User: The target is an SRPBCC family protein from Actinomycetes: MAVTRRVMRGVTPEAVFDVLRDGRTYADWVVGTRAIRVVEAGWPEPGTALHYTIGYGLLRKDDETRATAYEPGRRLEMEAKAWPAGSARIELRAEPVQDGTLVSIEEHPVRGFGALVHNPVLDLSIKIRNLETLRRLERQALRRA
The starting minibinder is: MEDEEDEVEEELLYLAMKFEYYYAVIEIAHEMGGIDPEEYKKLVDKLDKEFMRGKEEILRRRR

Modelled complex:
């Protein structure tokens, strides 16, 4: 399990969730996402999905993530097809702090991934990737001010 | 725009994305039945070591 946190100064939880509600933005802030193919109506209400293309170099795969819990301004939980195979539960949380918002990503591979579920080196690489994802999310949130 | 801190972060990001790709290849091969569980674990262990070596090398440049 990888947990990544960033304090986004000058950003409200509402601004973060304005970005999260716009399914088209995910190609702009989620590292590895090349394109959004479909945003299902009502995203991110539980049961709705984003259909996207992930890629690194010449490797590309069409996949999806489905919202499983949504608390506006506070929490979005999703079940995503995990790169490269299987699935992961991803939880984004936003909490107000003194001068901004503490945003966290928790990424937990679902059972059935074999040894990679418990690989701390892979967890570190996910954390590094998600640090950049949060930097990009911050930039998106600031643009909507 | 870049500063020195951003340069190290960019190198670490490239390393992470490269190794996630390598892990992806091994996972796909295992899922398709092309490598057995023992061979899979050996390859994962090798990737773990190479990732940590690469990370250490990037951070060493700051010295």
């Amino acid at each position: 399990m990888a947990v990544t946190r960033r304090v986004m100064r000058g950003v409200t939880p509402e601004a973060v969730f304005d970005v999260l509600r716009d399914g088209r933005t995910y190609a702009d802030w989620v590292v590895g996402t090349r394109a959004i193919r479909v945003v299902e109506a009502g995203w991110p209400e539980p049961g709705t999905a984003l259909h996207y293309t992930i890629g690194y170099g010449l490797l590309r795969k069409d996949d999806e993530t489905r919202a499983t819990a949504y608390e506006p301004g506070r929490r979005l939980e999703m079940e995503a097809k995990a790169w490269p195979a299987g699935s992961a539960r991803i939880e984004l949380r936003a909490e107000p702090v003194q001068d901004g918002t503490l945003v966290s990503i928790e990424e937990h591979p679902v059972r059935g991934f074999g040894a990679l579920v418990h690989n701390p080196v892979l967890d570190l690489s996910i954390k590094i990737r998600n640090l950049e994802t949060l930097r990009r999310l911050e930039r998106q949130a600031l643009r909507r001010a | 725009m870049e500063d020195e801190e951003d340069e190290v972060e960019e190198e670490l990001l490239y390393l992470a994305m490269k190794f996630e790709y390598y892990y992806a290849v091994i996972e796909i091969a295992h899922e398709m039945g092309g490598i057995d569980p023992e061979e899979y674990k050996k390859l994962v262990d090798k990737l773990d070591k190479e990732f940590m070596r690469g990370k250490e090398e990037i951070l060493r440049r700051r010295r």
What is the site like?

Model: A target helix presents hydrophobic Val121, Leu122 and Leu124, polar Ser125, and charged Arg129, Glu132, Arg135 and Arg136. Strand residues Ile54 to Tyr56 and loops around Val31 and Pro84 also line the site. Every structure here, and every gain, loss or tie, is computed rather than measured.

User: The start, our first incumbent, has no reliable pose to take contacts from. Is p.Leu13Asn + p.Met17Phe + p.Val44Glu in the binder predicted to weaken or strengthen binding?

Model: Weaken. The variant lacks a reliable pose too, so contacts cannot explain why. The start stays.

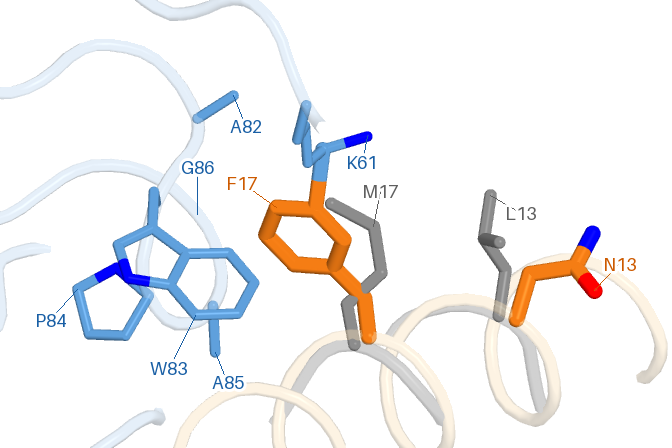
The old binder is laid onto the new pose at p.Met17Phe + p.Leu13Asn, with old side chains gray, new ones orange, and target residues, including Trp83 and Pro84, blue. In every panel, a dashed line is a polar contact in that particular model; a bond that most other predictions lack is treated as absent in the text.

User: Still without contacts to go on, should p.Glu9Leu + p.Leu13Gly + p.Tyr21Phe go into affinity maturation?

Model: Yes; predicted binding improves greatly, making this the incumbent. Leu9 lies against target Leu131, Glu132 and Arg135, Gly13 grazes target Val31, Ile128 and Glu132, and Phe21 meets target Ile54, Gly55, Tyr56 and Leu59. Leucine may relieve repulsion from Glu132, glycine may make room, and phenylalanine probably suits the hydrophobic strand, though their contributions cannot be separated.

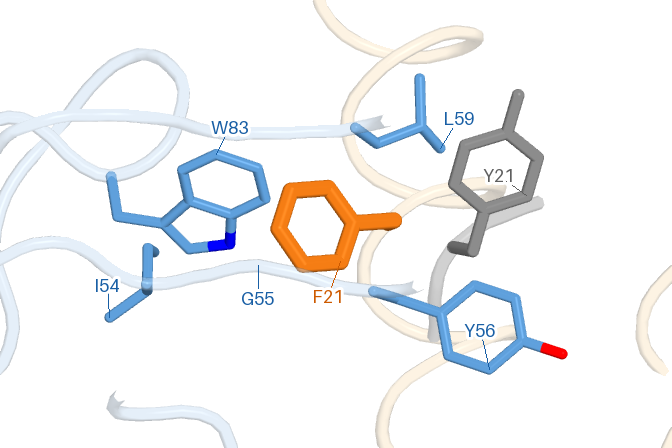
The mutation p.Tyr21Phe is shown with target Ile54, Gly55, Tyr56 and Leu59.

User: Binder Glu10 sits near the like-charged target Glu132, while binder Tyr23 and Val44 touch target Leu116. Would p.Glu10Lys + p.Tyr23Phe + p.Val44Pro be expected to bind less well?

Model: Yes, far less well, with no dependable pose. Proline may disrupt the binder's second helix, masking any benefit from the charge reversal.

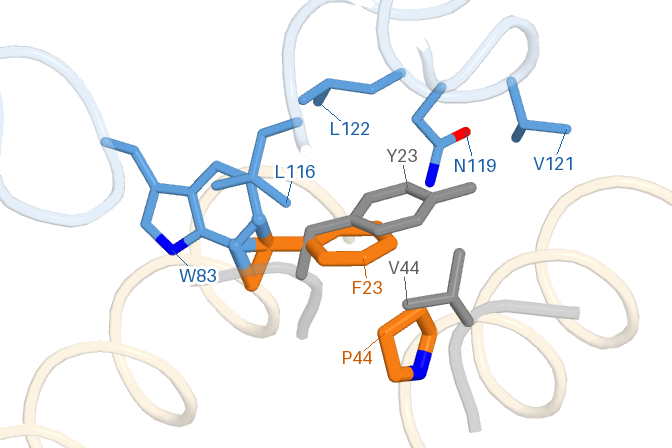
The mutations p.Tyr23Phe + p.Val44Pro appear with target Leu116, Asn119 and Leu122.

User: Binder Ala16 and Glu20 hydrogen-bond to target Ser125, and Glu20 pairs with target Arg129. Binder Ala24 touches target Pro84, and binder Glu31 skims target Ala85. Does p.Ala16Ile + p.Glu20Tyr + p.Ala24Glu + p.Glu31Ser weaken or strengthen modelled binding?

Model: It weakens it greatly. The binder sits differently, with Ile16 and Tyr20 on target Leu59 and Pro84. The larger side chains probably cannot fit the earlier arrangement.

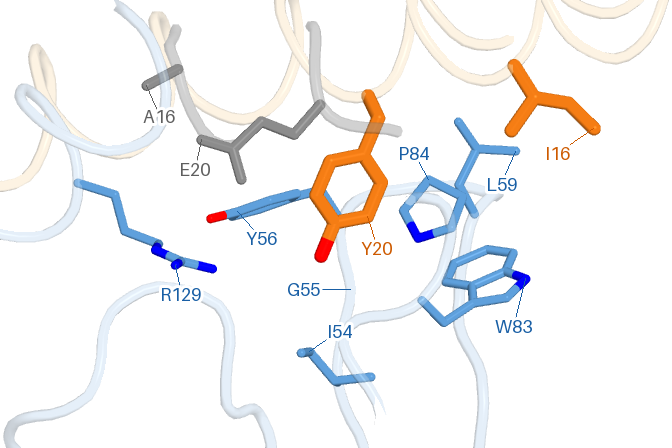
The mutations p.Glu20Tyr + p.Ala16Ile appear with target Tyr56, Leu59, Pro84 and Arg129.

User: Binder Glu10 touches target Glu132, binder Glu27 hydrogen-bonds to target Gly114's backbone, and binder Tyr40 brushes target Phe113. Should p.Glu10Ile + p.Glu27Ala + p.Tyr40Ile go forward?

Model: No; predicted binding falls sharply, and the pose becomes uncertain. Smaller side chains may remove support around target Phe113.

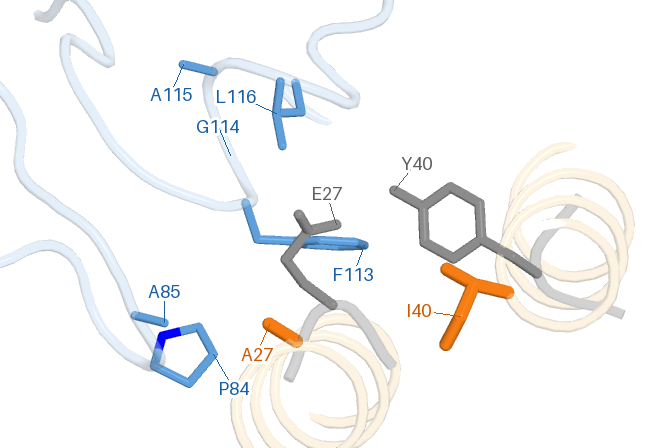
Target Phe113, Gly114 and Leu116 are drawn with p.Glu27Ala + p.Tyr40Ile.

User: Binder Lys18 touches target Tyr56, and binder Tyr40, Val44 and Phe51 lie along target Phe113 to Ser125. Would p.Lys18Met + p.Tyr40Phe + p.Val44Ser + p.Phe51Asn bind less well?

Model: Yes, much less well in the prediction, which finds no trustworthy pose. Polar residues at binder positions 44 and 51 plausibly spoil the second helix's hydrophobic face.

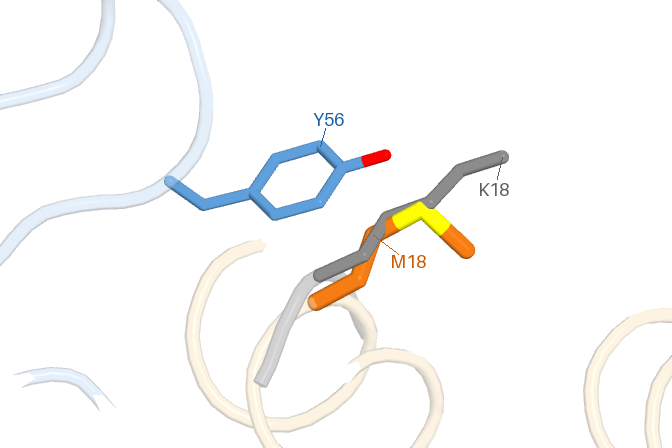
The variant is laid onto the earlier pose, showing p.Lys18Met and target Tyr56.

User: Binder Tyr14 grazes target Tyr56, while binder Met17 and Ala24 touch target Gly32 and Pro84 respectively. Does p.Tyr14Glu + p.Met17Ala + p.Ala24Gly weaken or strengthen predicted binding?

Model: It strengthens it, and becomes the incumbent. Glu14 forms a salt bridge with target Arg136, Ala17 rests on target Val31, and Gly24 only skims Pro84. Charge pairing and a closer fit may both help.

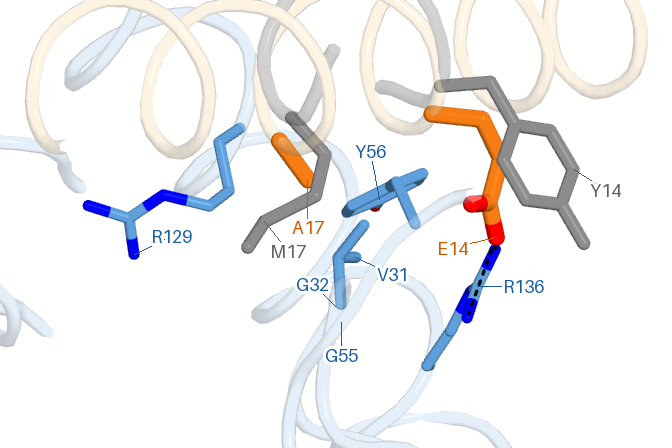
Target Val31, Gly32 and Arg136 accompany p.Met17Ala + p.Tyr14Glu.

User: Binder Phe19 and Gly34 lack lasting contacts, binder Glu20 pairs with target Arg129, and binder Glu27 touches target Ala85 and Leu116. Does p.Phe19Tyr + p.Glu20Gln + p.Glu27Met + p.Gly34Lys belong in affinity maturation?

Model: Yes; computed binding improves, so this is the new incumbent. Tyr19 settles against target Val121, Leu122 and Ser125, hydrogen-bonding to Leu122's backbone. Gln20 gives up the salt bridge but hydrogen-bonds to target Ser125 and Arg129. Met27 covers target Pro84, Ala85 and Phe113, while Lys34 has no regular partner. The added hydroxyl and a nonpolar side chain on a nonpolar patch are plausible contributors.

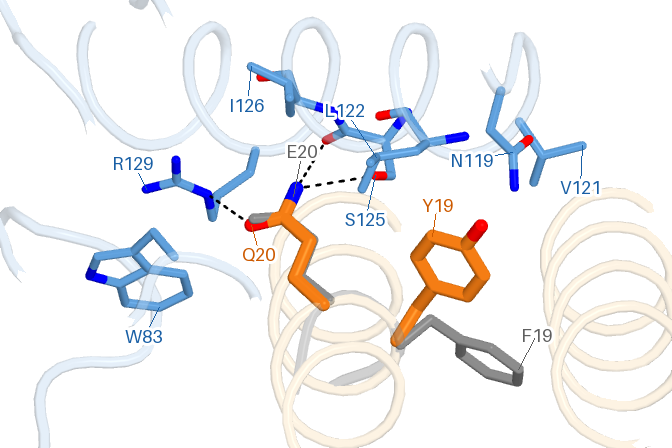
The mutations p.Glu20Gln + p.Phe19Tyr appear with target Leu122, Ser125 and Arg129.

User: Binder Glu14 pairs with target Arg136, and binder Lys18 and Phe21 share target Tyr56. Would p.Glu14Asp + p.Lys18Leu + p.Phe21Tyr bind less well than this incumbent?

Model: Yes, it is predicted to. Asp14 and Leu18 keep those contacts, but Tyr21 leaves target Ile54, Gly55 and Tyr56, despite gaining a backbone hydrogen bond to target Trp83. Its hydroxyl may fit the strand poorly.

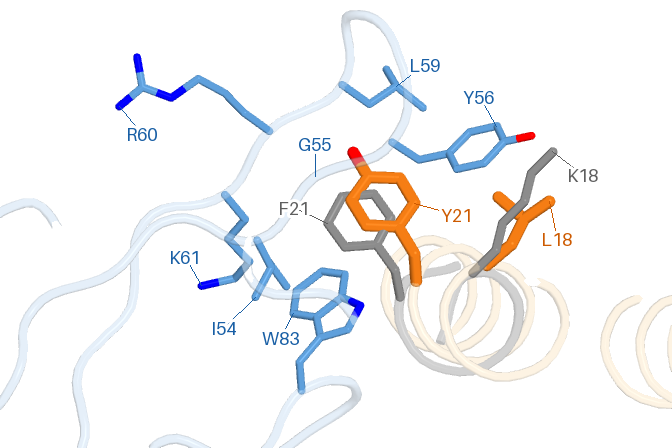
Target Ile54, Tyr56, Leu59 and Trp83 are drawn with p.Phe21Tyr + p.Lys18Leu.

User: Binder Leu9 and Tyr19 hold the target helix, binder Phe21 covers the strand, and binder Glu31 brushes target Ala85. Is p.Leu9Tyr + p.Tyr19Trp + p.Phe21Asn + p.Glu31Gln expected to weaken or strengthen binding?

Model: Weaken. Tyr9 keeps only target Arg135, Asn21 keeps only target Gly55, and Trp19 has no steady partner. Lost packing probably outweighs Gln31's new hydrogen bond to Ala85's backbone.

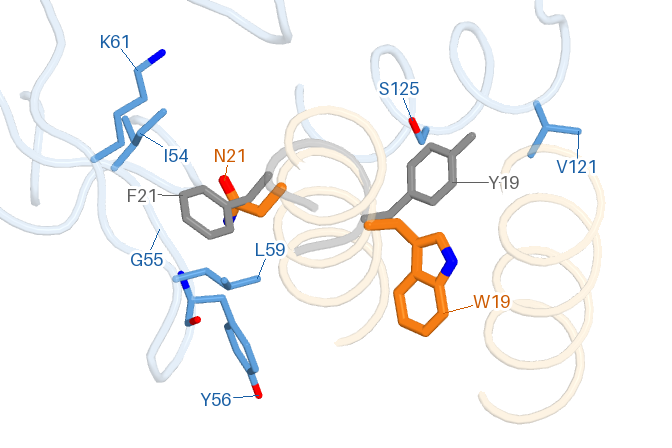
Target Gly55, Tyr56 and Val121 accompany p.Phe21Asn + p.Tyr19Trp.

User: Binder Tyr23 hydrogen-bonds to target Asn119, binder Gly24 skims target Pro84, and binder Lys55 touches target Leu124. Should p.Tyr23Ile + p.Gly24Val + p.Lys55Gln go forward?

Model: Optional; predicted binding is about the same, so the incumbent stays. Ile23 and Gln55 make only glancing contacts, while Val24 reaches target Lys61 and Ala82. New packing may offset the losses.

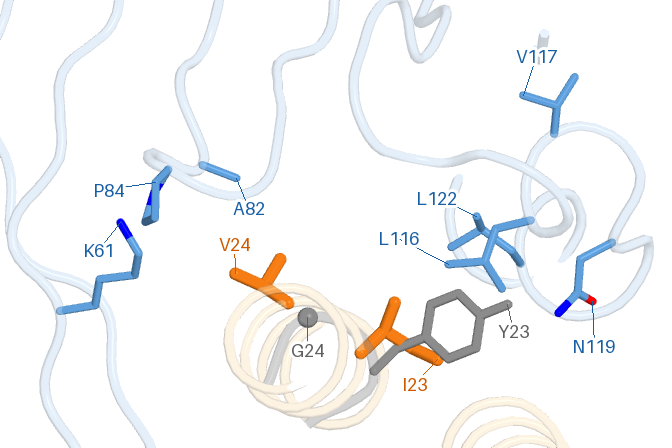
The mutations p.Tyr23Ile + p.Gly24Val appear with target Lys61, Ala82, Pro84 and Asn119.

User: Binder Gly13 grazes target Val31 and Glu132, binder Tyr19 hydrogen-bonds to target Leu122, and binder Tyr23 and Asp48 to target Asn119. Would p.Gly13Tyr + p.Tyr19Trp + p.Tyr23Trp + p.Asp48Glu bind less well?

Model: Yes, far less well as modelled. Glu48 keeps its hydrogen bond, but neither tryptophan does. Tyr13 presses on target Val31, Arg129 and Glu132, and binder Glu14 loses its salt bridge, suggesting that bulk displaces the helix.

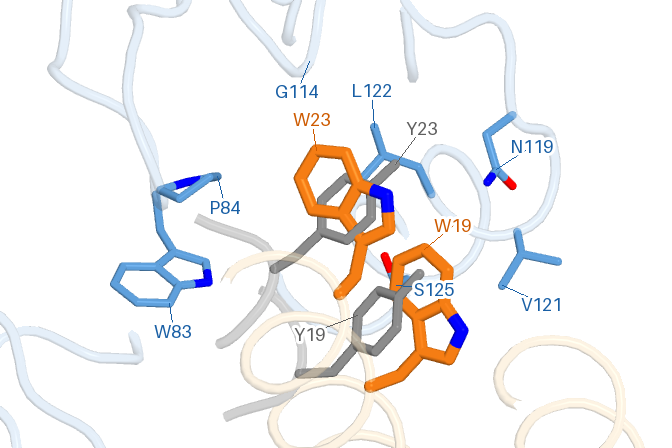
Target Pro84, Asn119 and Leu122 are drawn with p.Tyr19Trp + p.Tyr23Trp.

User: Binder Gly13 skims target Glu132, and binder Tyr22, Tyr40 and Phe51 touch target Tyr56, Phe113 and Leu124 respectively. Does p.Gly13Ser + p.Tyr22Arg + p.Tyr40Trp + p.Phe51Leu weaken or strengthen computed binding?

Model: It weakens it severely. Ser13 meets Glu132, Arg22 disengages, Trp40 shifts to target Ala115 and Leu116, and Leu51 retains only target Val121. Lost aromatic packing or crowding at position 13 could be responsible.

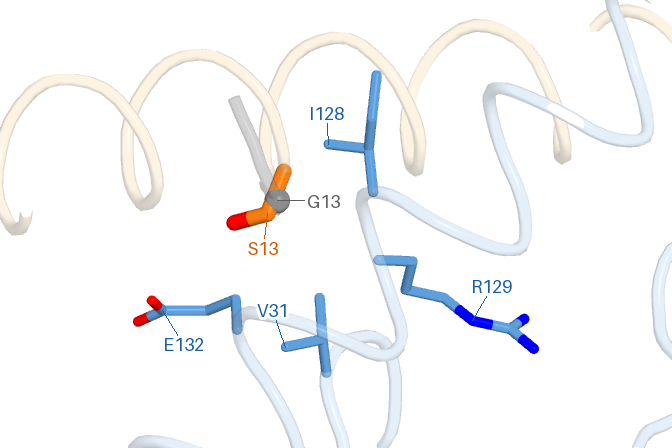
The mutation p.Gly13Ser is shown with target Val31, Ile128, Arg129 and Glu132.

User: Binder Ala17 touches target Val31 and Arg129, binder Glu31 grazes target Ala85, and binder Phe51 and Lys55 share target Leu124. Is p.Ala17Met + p.Glu31Arg + p.Phe51Leu + p.Lys55Phe worth carrying forward?

Model: No; it undermines predicted binding. Phe55 gains target Ser125 and Ile128, and Arg31 remains marginal, but Leu51 again keeps only target Val121. Met17 trades Arg129 for target Gly32 and may push away binder Ala16, which loses packing.

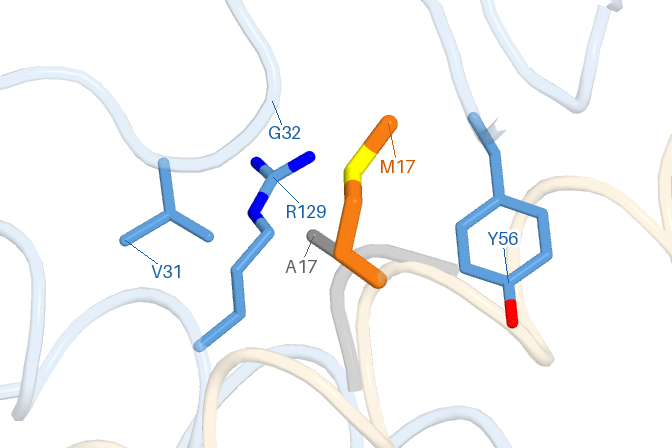
Target Val31, Gly32 and Arg129 accompany p.Ala17Met.

User: Binder Leu9 touches target Leu131, Glu132 and Arg135, binder Tyr19 holds target Leu122, and binder Phe21 covers the strand. Would p.Leu9Ile + p.Tyr19Trp + p.Phe21Tyr be expected to bind less well?

Model: Yes, less well. Ile9 keeps the same partners, but Trp19 disengages and Tyr21 loses target Ile54 and Gly55. Both aromatic sites seem sensitive to shape.

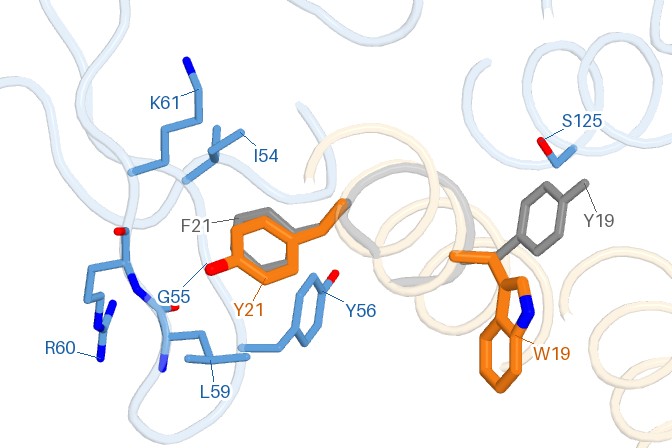
The mutations p.Phe21Tyr + p.Tyr19Trp appear with target Ile54, Tyr56, Leu59 and Ser125.

User: Binder Leu9 sits by target Leu131, binder Asp48 hydrogen-bonds to target Asn119, and binder Phe51 covers target Val121, Leu124 and Ser125. Does p.Leu9Val + p.Asp48Asn + p.Phe51Tyr weaken or strengthen predicted binding?

Model: It weakens it. Val9 keeps leucine's partners, but Asn48 loses the hydrogen bond and Tyr51 leaves Leu124, so the second helix probably sits less snugly.

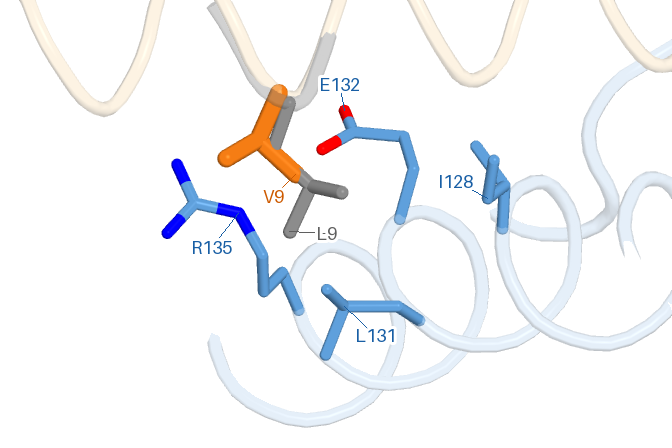
Target Leu131, Glu132 and Arg135 are drawn with p.Leu9Val.

User: Which design is best overall?

Model: The incumbent from the eighth step, predicted to bind far better than the start, with a confidently modelled interface. It carries p.Glu9Leu + p.Leu13Gly + p.Tyr14Glu + p.Met17Ala + p.Phe19Tyr + p.Glu20Gln + p.Tyr21Phe + p.Ala24Gly + p.Glu27Met + p.Gly34Lys.

Its sequence is: MEDEEDEVLEELGELAAKYQFYYGVIMIAHEMGKIDPEEYKKLVDKLDKEFMRGKEEILRRRR

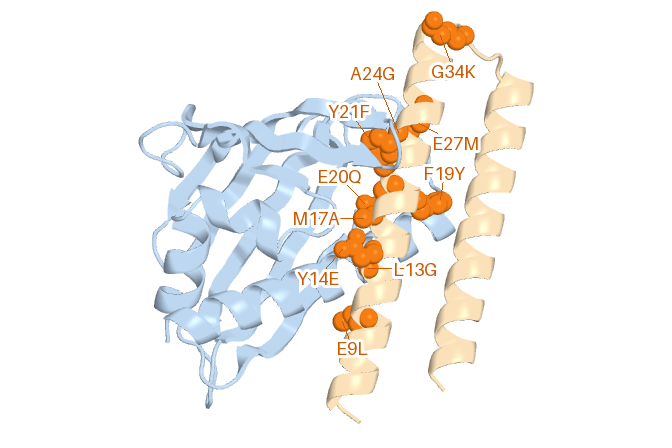
The whole complex shows the target in pale blue and the binder in pale orange, with side chains that differ from the start as orange spheres.

User: What does this target want from a binder?

Model: The mutations come in groups, so individual preferences are inferences. On the binder's first helix, the predictions favor leucine at 9 by target Leu131, phenylalanine at 21 on the strand, and methionine at 27 by target Pro84 and Phe113. They favor tiny residues at 13 and 17, an acid at 14 facing target Arg136, and hydrogen-bonding Tyr19 and Gln20 along target Leu122 to Arg129. On the second helix, they favor Asp48 by target Asn119 and Phe51 over target Val121 and Leu124.

Binder positions 23, 24 and 55 tolerate at least one joint change. The predictions disfavor combinations with larger residues at 13 or 17, tryptophan at 19, tyrosine or asparagine at 21, proline or polar residues at 44, or a replacement for Phe51.